# Shaping a nanobody to a helical surface of rubrerythrin

The nanobody covers a largely helical patch of bacterial rubrerythrin, where charged side chains lie beside a few nonpolar ones, and reaches the target's N-terminal loop. All structures and outcomes here come from computation, and none from an assay.

Target sequence: MDLKGMQTEKNLLVAYHGESNNRNMYTFFAEKAKEEGYEQVAAIFIETASHEYEHAKQILNIIQMRDIELPKVIFPVKGVGNTISNLQTAVSGEHYEKSIMYPDFVKIADEEGFTDVAKILRFITSVEAEHERRFRILLQNMKAGKIFRKDSVVKWKCRACGYVKKNRNAPKVCPLCRCSRAYFELFTENY

Starting nanobody: QVQLVETGGGLVQAGGSLRLSCVASGGTSNIYYMGWFRQAPGKERDFVAGIRLKKGSTYYQDSVKGRFTISRDNAKNTVYLQMNSLKPEDTAVYYCKALRDVSDDPFDYEAVWGRGTLVTVSS

Folding the sequences together gives this model.
């Protein structure tokens, strides 16, 4: 089936631009997080930006090559703020995509008979839900002062050199490589 | 439980007109979309026209724009396809499709199809 002139074609253009914007935005948010001393948060923004890159690529592969009039849409434009503000922006954007934009685009794709497109958009939606969950946890921890402190004794790993220390608080300075607290994260094994 | 019955197919000369009807029954309150697809011999089922029942928004395949009109009658749970200026390439079995919500989960919806009605356009 041909996408030309169908609402799904317009929706895919909107999604492509939204994913492309998010990729750039999260890269900028990572730079701010590094400046403010949150290396794990920065790494998570970069990883998420790479997911948005792949989403945009998958969407672009569906769109047929031709000149297309860009749909009229309103995007909220927010600058780069501090890391708490940037996490709030990320949570809100991911929530909108997961709960409003993509579900509507999925239904329209099925209405127009593009069932394979609808399936791809549902997969992307599930990833956006995981992005929202992860950003929301980071935001909550930052507001509660729990990025470098936990309520019980935990393992802290230095992201720079691998040093591990059990404590409620991350070390102020790594005793091995002398990096700042910024490089400590909760150590868990996911293997 | 939702059932769709198409009527109004038949043989018509090129340039003629037909009106197809699709009547929905059996718990129709959750149906949010109805549309028409067609299948020519040896081909896949293709989208023709659709209507969202809340807003009345309509959608058409490019090849039928200006010739076909989809409309609804809420009181009768019926969707119509008015087909004008018919061409031999419009010859197909025309199927009604409905999409209905199953739960509050936006991805929990299902498609229901009718049996189809044959439209033959002769030269």
């Amino acid at each position: 089936m041909d996408l030309k002139g169908m609402q799904t074609e317009k929706n895919l253009l909107v999604a492509y631009h939204g994913e492309s914007n998010n990729r750039n935005m999260y890269t900028f948010f990572a730079e701010k997080a590094k400046e403010e001393g949150y290396e794990q948060v920065a790494a998570i923004f970069i990883e998420t930006a790479s997911h948005e890159y792949e989403h945009a690529k998958q969407i672009l592969n569906i769109i047929q090559m031709r000149d297309i009039e860009l749909p009229k849409v309103i995007f909220p434009v927010k600058g780069v703020g501090n890391t708490i503000s940037n996490l709030q922006t990320a949570v809100s954007g991911e929530h909108y995509e997961k709960s409003i934009m993509y579900p509507d685009f999925v239904k329209i794709a099925d209405e127009e008979g593009f069932t394979d497109v609808a399936k791809i958009l549902r997969f992307i939606t599930s990833v956006e839900a995981e992005h929202e969950r992860r950003f929301r946890i980071l935001l909550q921890n930052m507001k509660a002062g729990k990025i470098f402190r936990k309520d019980s004794v935990v393992k802290w790993k230095c992201r720079a050199c691998g040093y591990v220390k059990k404590n409620r608080n991350a070390p102020k300075v790594c005793p091995l490589c002398r990096c700042s607290r910024a490089y400590f994260e909760l150590f868990t094994e996911n293997y | 439980q939702v059932q769709l019955v198409e009527t109004g197919g038949g043989l018509v000369q090129a340039g003629g007109s037909l009106r197809l009807s699709c009547v929905a029954s059996g718990g129709t309150s959750n149906i949010y979309y109805m549309g028409w697809f067609r299948q020519a011999p040896g081909k896949e089922r293709d989208f023709v026209a659709g209507i969202r029942l809340k807003k009345g928004s309509t959608y058409y395949q490019d090849s039928v724009k200006g010739r076909f009109t989809i409309s609804r009658d809420n009181a009768k749970n019926t969707v119509y396809l008015q087909m004008n200026s018919l061409k031999p390439e419009d010859t197909a079995v025309y199927y009604c499709k409905a999409l209905r919500d199953v739960s509050d989960d936006p991805f929990d919806y299902e498609a229901v199809w009718g049996r189809g009605t044959l439209v033959t356009v002769s030269s």

Numbering runs sequentially along each chain, without an antibody scheme. Residues belong to the nanobody unless marked as the target's.

At the start, CDR1 and CDR2 meet the helix bearing target Asp104, Lys107 and Glu111. CDR3 extends from that helix to target Arg122 and Thr125, while framework residues Phe37 and Phe47 rest against target Glu112. Each variant is built on, and compared with, the best design so far, called the working design.

## 1. Y32I+P106L

Y32I+P106L is expected to weaken the complex greatly. In the working design, Tyr32 lies against target Lys107 and Pro106 against target Pro103. The variant cannot be placed reliably, so its contacts are unknown. Losing a flat ring beside the lysine could matter, as could losing a proline that restrains CDR3.

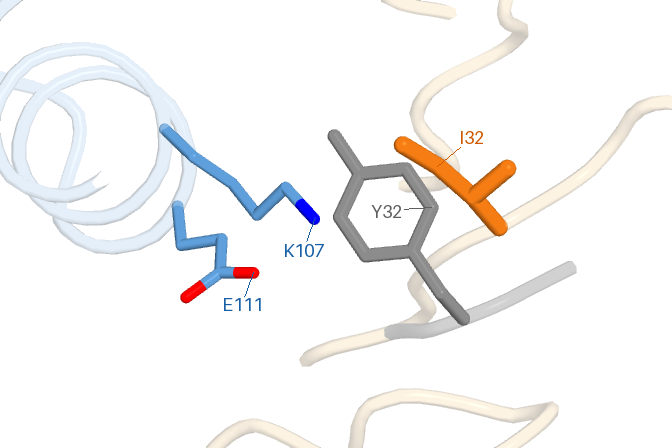
Y32I beside target Lys107 and Glu111, with the old side chain gray, the new one orange and target residues blue. Each close-up shows one of several predicted models, with close polar atoms joined by dashes; the text follows the consensus of the predictions, so the two can differ.

## 2. K97R+F107Y

Against the working design, K97R+F107Y is predicted to bind far more weakly. Lys97 donates a hydrogen bond to the backbone of target Asp110, and Phe107 nestles among target Pro103, Val106, Arg122 and Thr125. Both substitutions look conservative, yet no dependable binding geometry emerges. Arginine's broader tip or tyrosine's added hydroxyl may fit poorly.

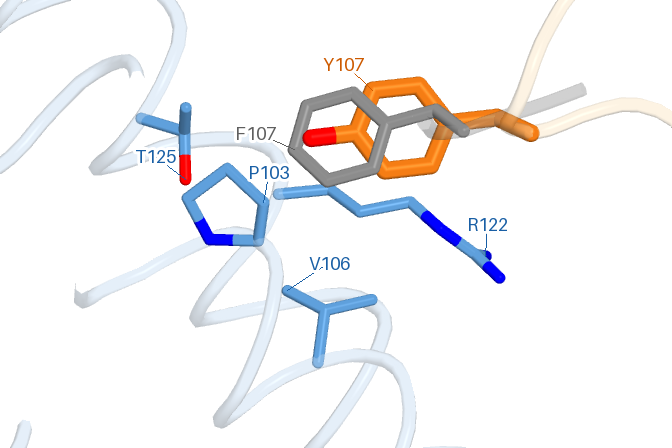
F107Y among target Pro103, Val106, Arg122 and Thr125.

## 3. Y32L+Y33N

The Y32L+Y33N variant is modelled as a worse binder than the working design. It removes two CDR1 rings: Tyr32, on target Lys107, and Tyr33, which leans on target Glu111 and hydrogen-bonds to its backbone. The new contacts are uncertain, but smaller side chains plausibly cover these long target residues less well.

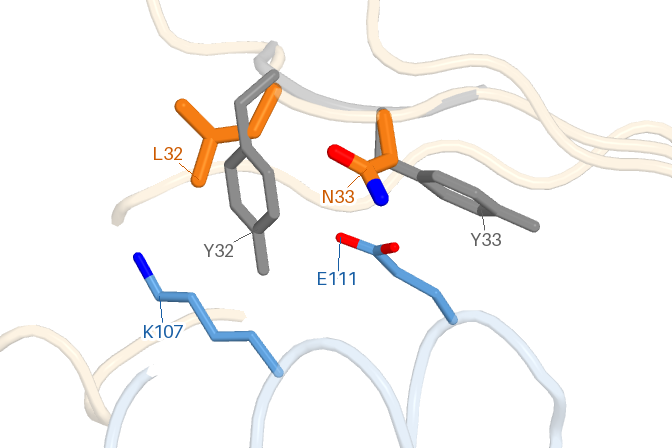
Y32L+Y33N laid onto the earlier design's pose, near target Lys107 and Glu111.

## 4. P106Y+F107Y

Relative to the working design, P106Y+F107Y is predicted to bind far worse. Pro106 and Phe107 both touch target Pro103, forming a nonpolar contact that two tyrosines would make bulkier and more polar. That may explain the loss, although the variant's position on the target is unresolved.

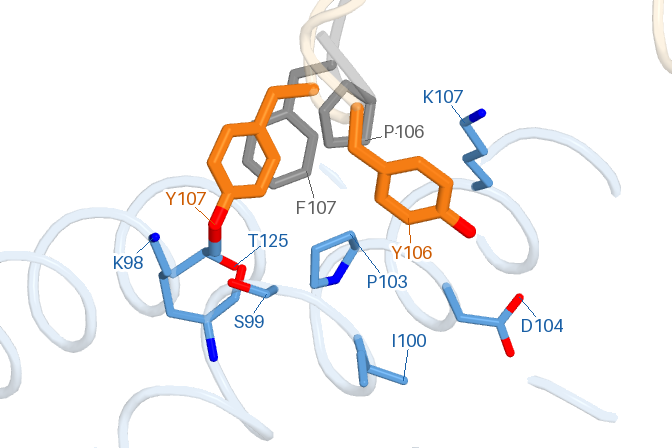
P106Y+F107Y with nearby target residues, including Pro103, Asp104, Lys107 and Thr125.

## 5. Y59D+L99P

Carrying Y59D+L99P, the modelled complex appears much less stable. Tyr59 originally touches target Gln7, and Leu99 lies across target Asp110 and Glu111. With no trustworthy placement for the variant, we can only infer causes. Aspartate brings negative charge toward an acidic region, while proline shortens the side chain and may bend CDR3.

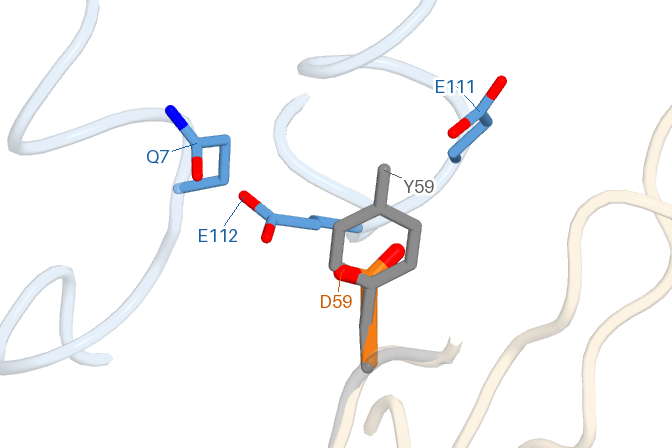
Y59D laid onto the earlier design's pose, near target Gln7, Glu111 and Glu112.

## 6. D101W+Y109N

The computed outcome of D101W+Y109N is a strongly destabilized complex. Asp101 forms a salt bridge with target Lys107, while Tyr109 rests on that lysine and hydrogen-bonds to target Asp110 and Arg122. The variant's contacts cannot be assigned. Tryptophan has no charge to offer, and asparagine is probably too short to replace the tyrosine's bonds, but their effects cannot be separated.

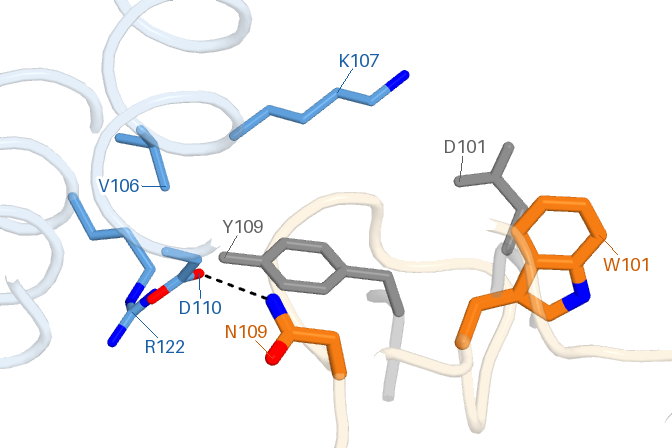
D101W+Y109N beside target Val106, Lys107, Asp110 and Arg122.

## 7. F107Y+E110S

F107Y+E110S is expected to weaken the complex severely, and the variant has no reliable pose. The nanobody's Glu110 makes no lasting target contact, so suspicion falls on position 107, where a hydroxyl may be costly to bury near target Pro103 and Val106. An indirect effect of Ser110 on the loop remains possible.

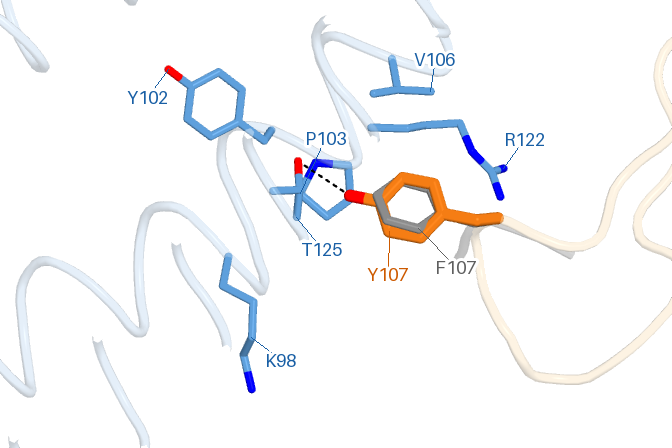
F107Y with surrounding target residues, including Tyr102, Pro103, Val106 and Arg122.

## 8. R52H+F107Y

Compared with the working design, R52H+F107Y gives far weaker predicted binding. Arg52 forms salt bridges with target Asp104 and Glu111 and also touches target Ile108. Histidine, shorter and mostly neutral, is unlikely to span those carboxylates. The new interface is undetermined, however, and the accompanying F107Y obscures what histidine itself costs.

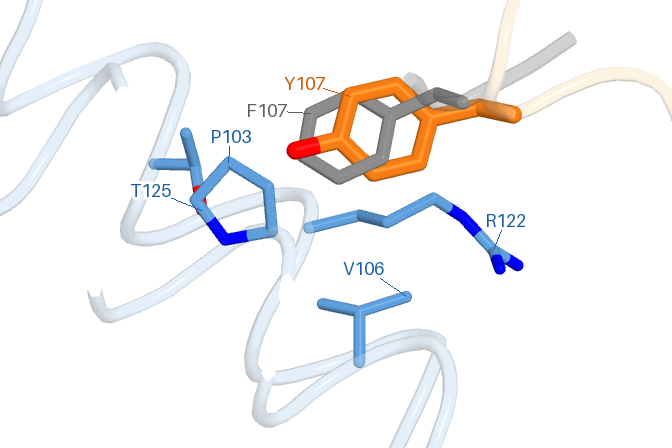
F107Y against target Pro103, Val106, Arg122 and Thr125.

## 9. R52K+F107T

The R52K+F107T variant is predicted to be a worse binder, so the starting sequence remains the working design. Lysine keeps the charge facing target Asp104 and Glu111 but lacks arginine's forked hydrogen-bonding group. Threonine probably fills less of the space between target Pro103 and Arg122 than phenylalanine does. No convincing pose is available to check either idea.

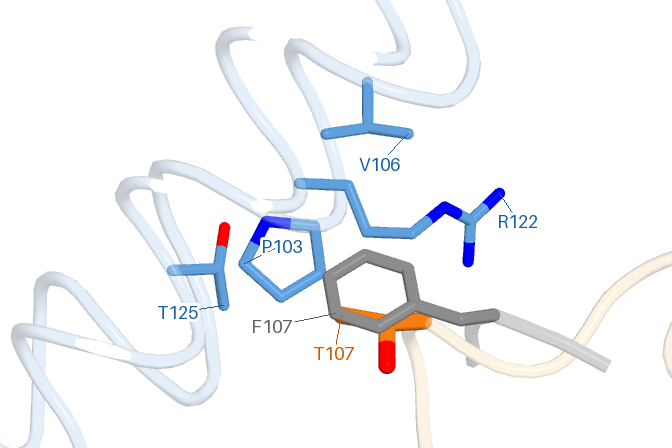
F107T among target Pro103, Val106, Arg122 and Thr125.

## 10. Y32W+K55E

Relative to the working design, Y32W+K55E is expected to bind better, and both substitutions are carried forward. Trp32 lies against target Lys107 as tyrosine did, and its larger ring may cover the lysine's hydrocarbon stem more fully. Position 55 has no persistent target contact before or after, though its charge reversal could contribute.

Elsewhere, Arg52 loses target Ile108, Tyr59 loses target Gln7, and Asp101 gives up its salt bridge to target Lys107. The contacts alone therefore do not explain the gain.

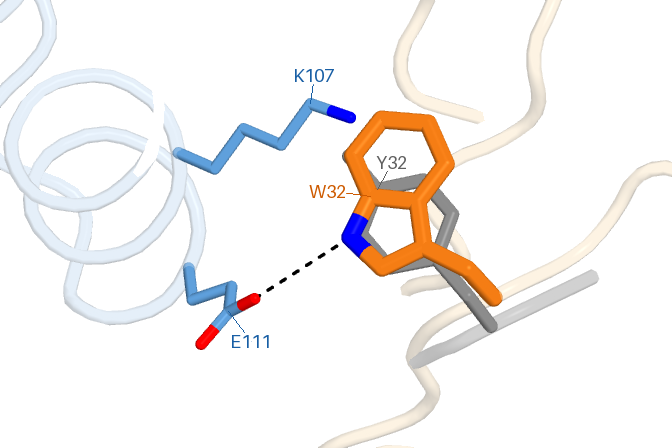
Y32W beside target Lys107 and Glu111.

## 11. Y33K+Y109W

With Y33K+Y109W, the computed complex appears far less stable than the working design, and its geometry is unclear. Lysine might seem a natural partner for target Glu111, but it removes the Tyr33 ring that rests there. Tryptophan lacks the hydroxyl with which Tyr109 can bond to target Asp110 and Arg122. Either change could be responsible.

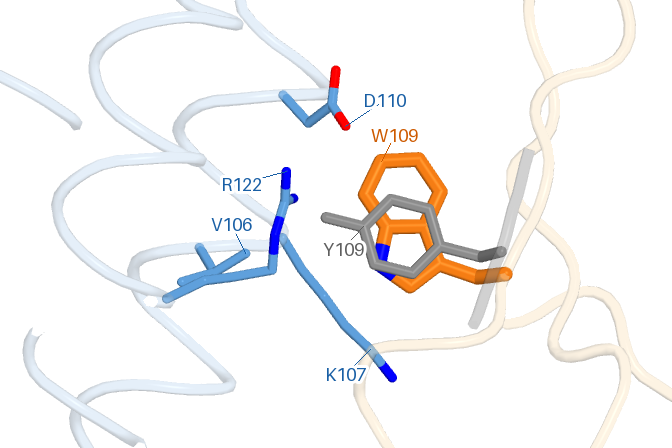
Y109W near target Val106, Lys107, Asp110 and Arg122.

## 12. Y33F+D101Y

The predicted outcome of Y33F+D101Y is a more stable complex, and this variant becomes the working design. Phe33 stays against target Glu111 without the backbone hydrogen bond, suggesting that the ring matters more than the hydroxyl.

Asp101 only grazes target Lys107 in the preceding design, whereas Tyr101 lies along it and hydrogen-bonds to it. Tyr109 meanwhile loses contact with that lysine. The new Tyr101 contacts are a plausible source of the gain, but the credit belongs to the pair.

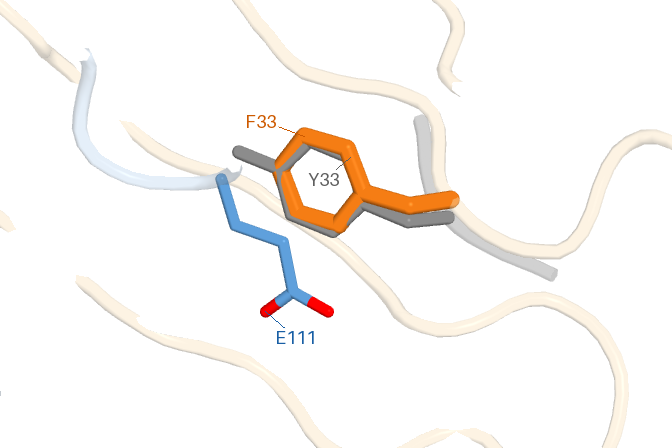
Y33F beside target Glu111.

## 13. F33Y+F107Y

F33Y+F107Y is expected to weaken the complex greatly and is not kept. Tyr33 regains its hydrogen bond to the backbone of target Glu111. Tyr107 still touches target Pro103 and Arg122 and retains a backbone hydrogen bond with the latter, but it loses phenylalanine's contacts with target Val106 and Thr125. Because earlier working designs accommodate Tyr33, poorer seating at position 107 is the likelier cause.

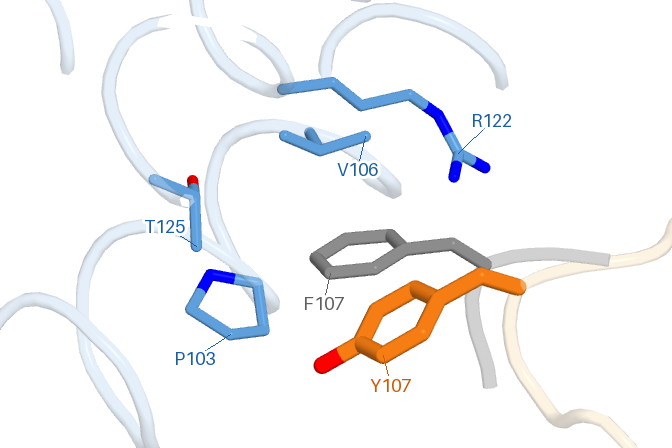
F107Y with target Pro103, Val106, Arg122 and Thr125.

## 14. Y59Q+V102L

Against the working design, Y59Q+V102L gives stronger predicted binding, and both substitutions are kept. Tyr59 only brushes target Glu111, and Gln59 is similarly peripheral near target Gln7 and Glu112. Neither valine nor leucine at position 102 engages the target consistently. Framework Asp46 gains a contact with target Met1, but the contacts offer no clear explanation for the improvement.

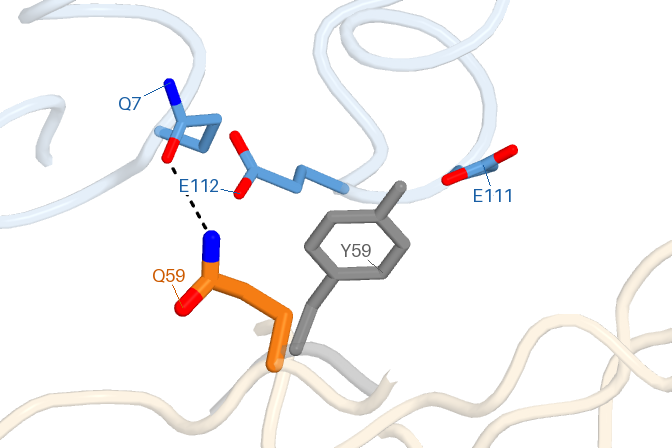
Y59Q near target Gln7, Glu111 and Glu112.

## 15. F33R+R52Y

The F33R+R52Y variant is modelled as a much worse binder and is not kept. It removes both the Phe33 ring on target Glu111 and the Arg52 salt bridges to target Asp104 and Glu111. An arginine and a ring remain, in exchanged places, but no credible pose results. Each group apparently needs its own position.

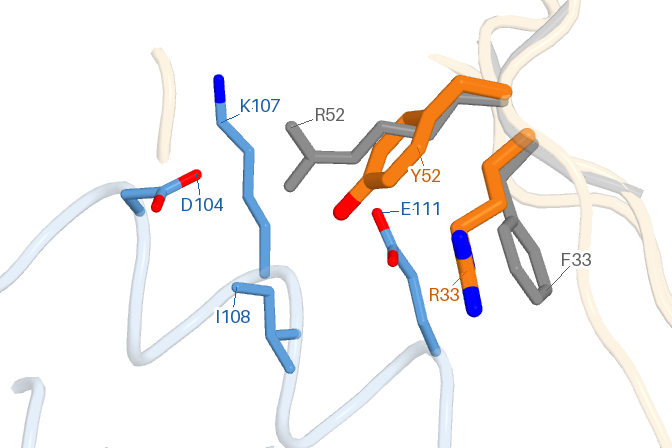
F33R+R52Y laid onto the earlier design's pose, near target Asp104, Lys107, Ile108 and Glu111.

## The resulting design

The best design overall is variant 14, which carries Y32W+Y33F+K55E+Y59Q+D101Y+V102L. It is predicted to bind far better than the start, and its interface is modelled with confidence.

Final nanobody: QVQLVETGGGLVQAGGSLRLSCVASGGTSNIWFMGWFRQAPGKERDFVAGIRLKEGSTQYQDSVKGRFTISRDNAKNTVYLQMNSLKPEDTAVYYCKALRYLSDDPFDYEAVWGRGTLVTVSS

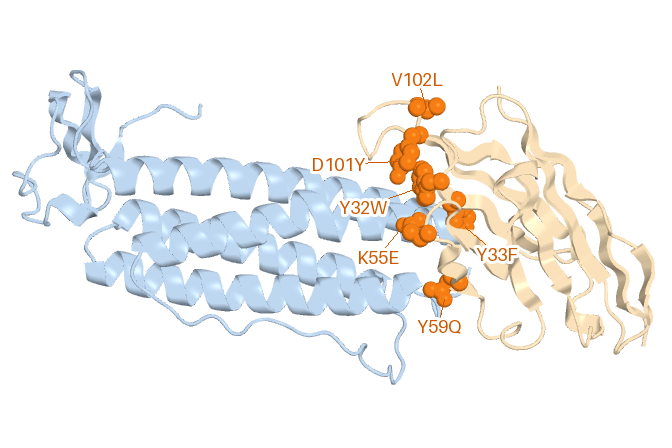
The whole final complex, with the target pale blue, the nanobody pale orange and side chains that differ from the start as orange spheres.

## What this target wants from a binder

The predictions favor aromatic rings laid against the target's long charged side chains. Trp32 and Tyr101 both contact target Lys107, and Phe33 covers target Glu111, to which Trp32 also hydrogen-bonds in the final model.

They also favor keeping the original anchors. Position 52 suits an arginine bridging target Asp104 and Glu111, position 107 a phenylalanine among target Pro103, Val106, Arg122 and Thr125, and position 109 a tyrosine bonding to target Asp110 and Arg122. Lys97 and Leu99 add contacts at target Asp110, while Phe37 and Phe47 cover target Glu112. The peripheral positions 55, 59 and 102 accept some change.

The predictions disfavor nonaromatic residues at 32 and 33, and replacements for Arg52, Pro106, Phe107 or Tyr109. Even the seemingly mild F107Y appears only in variants predicted to bind far worse. Because every substitution comes with a partner, these preferences are inferences, firmest where the same pattern recurs with different partners.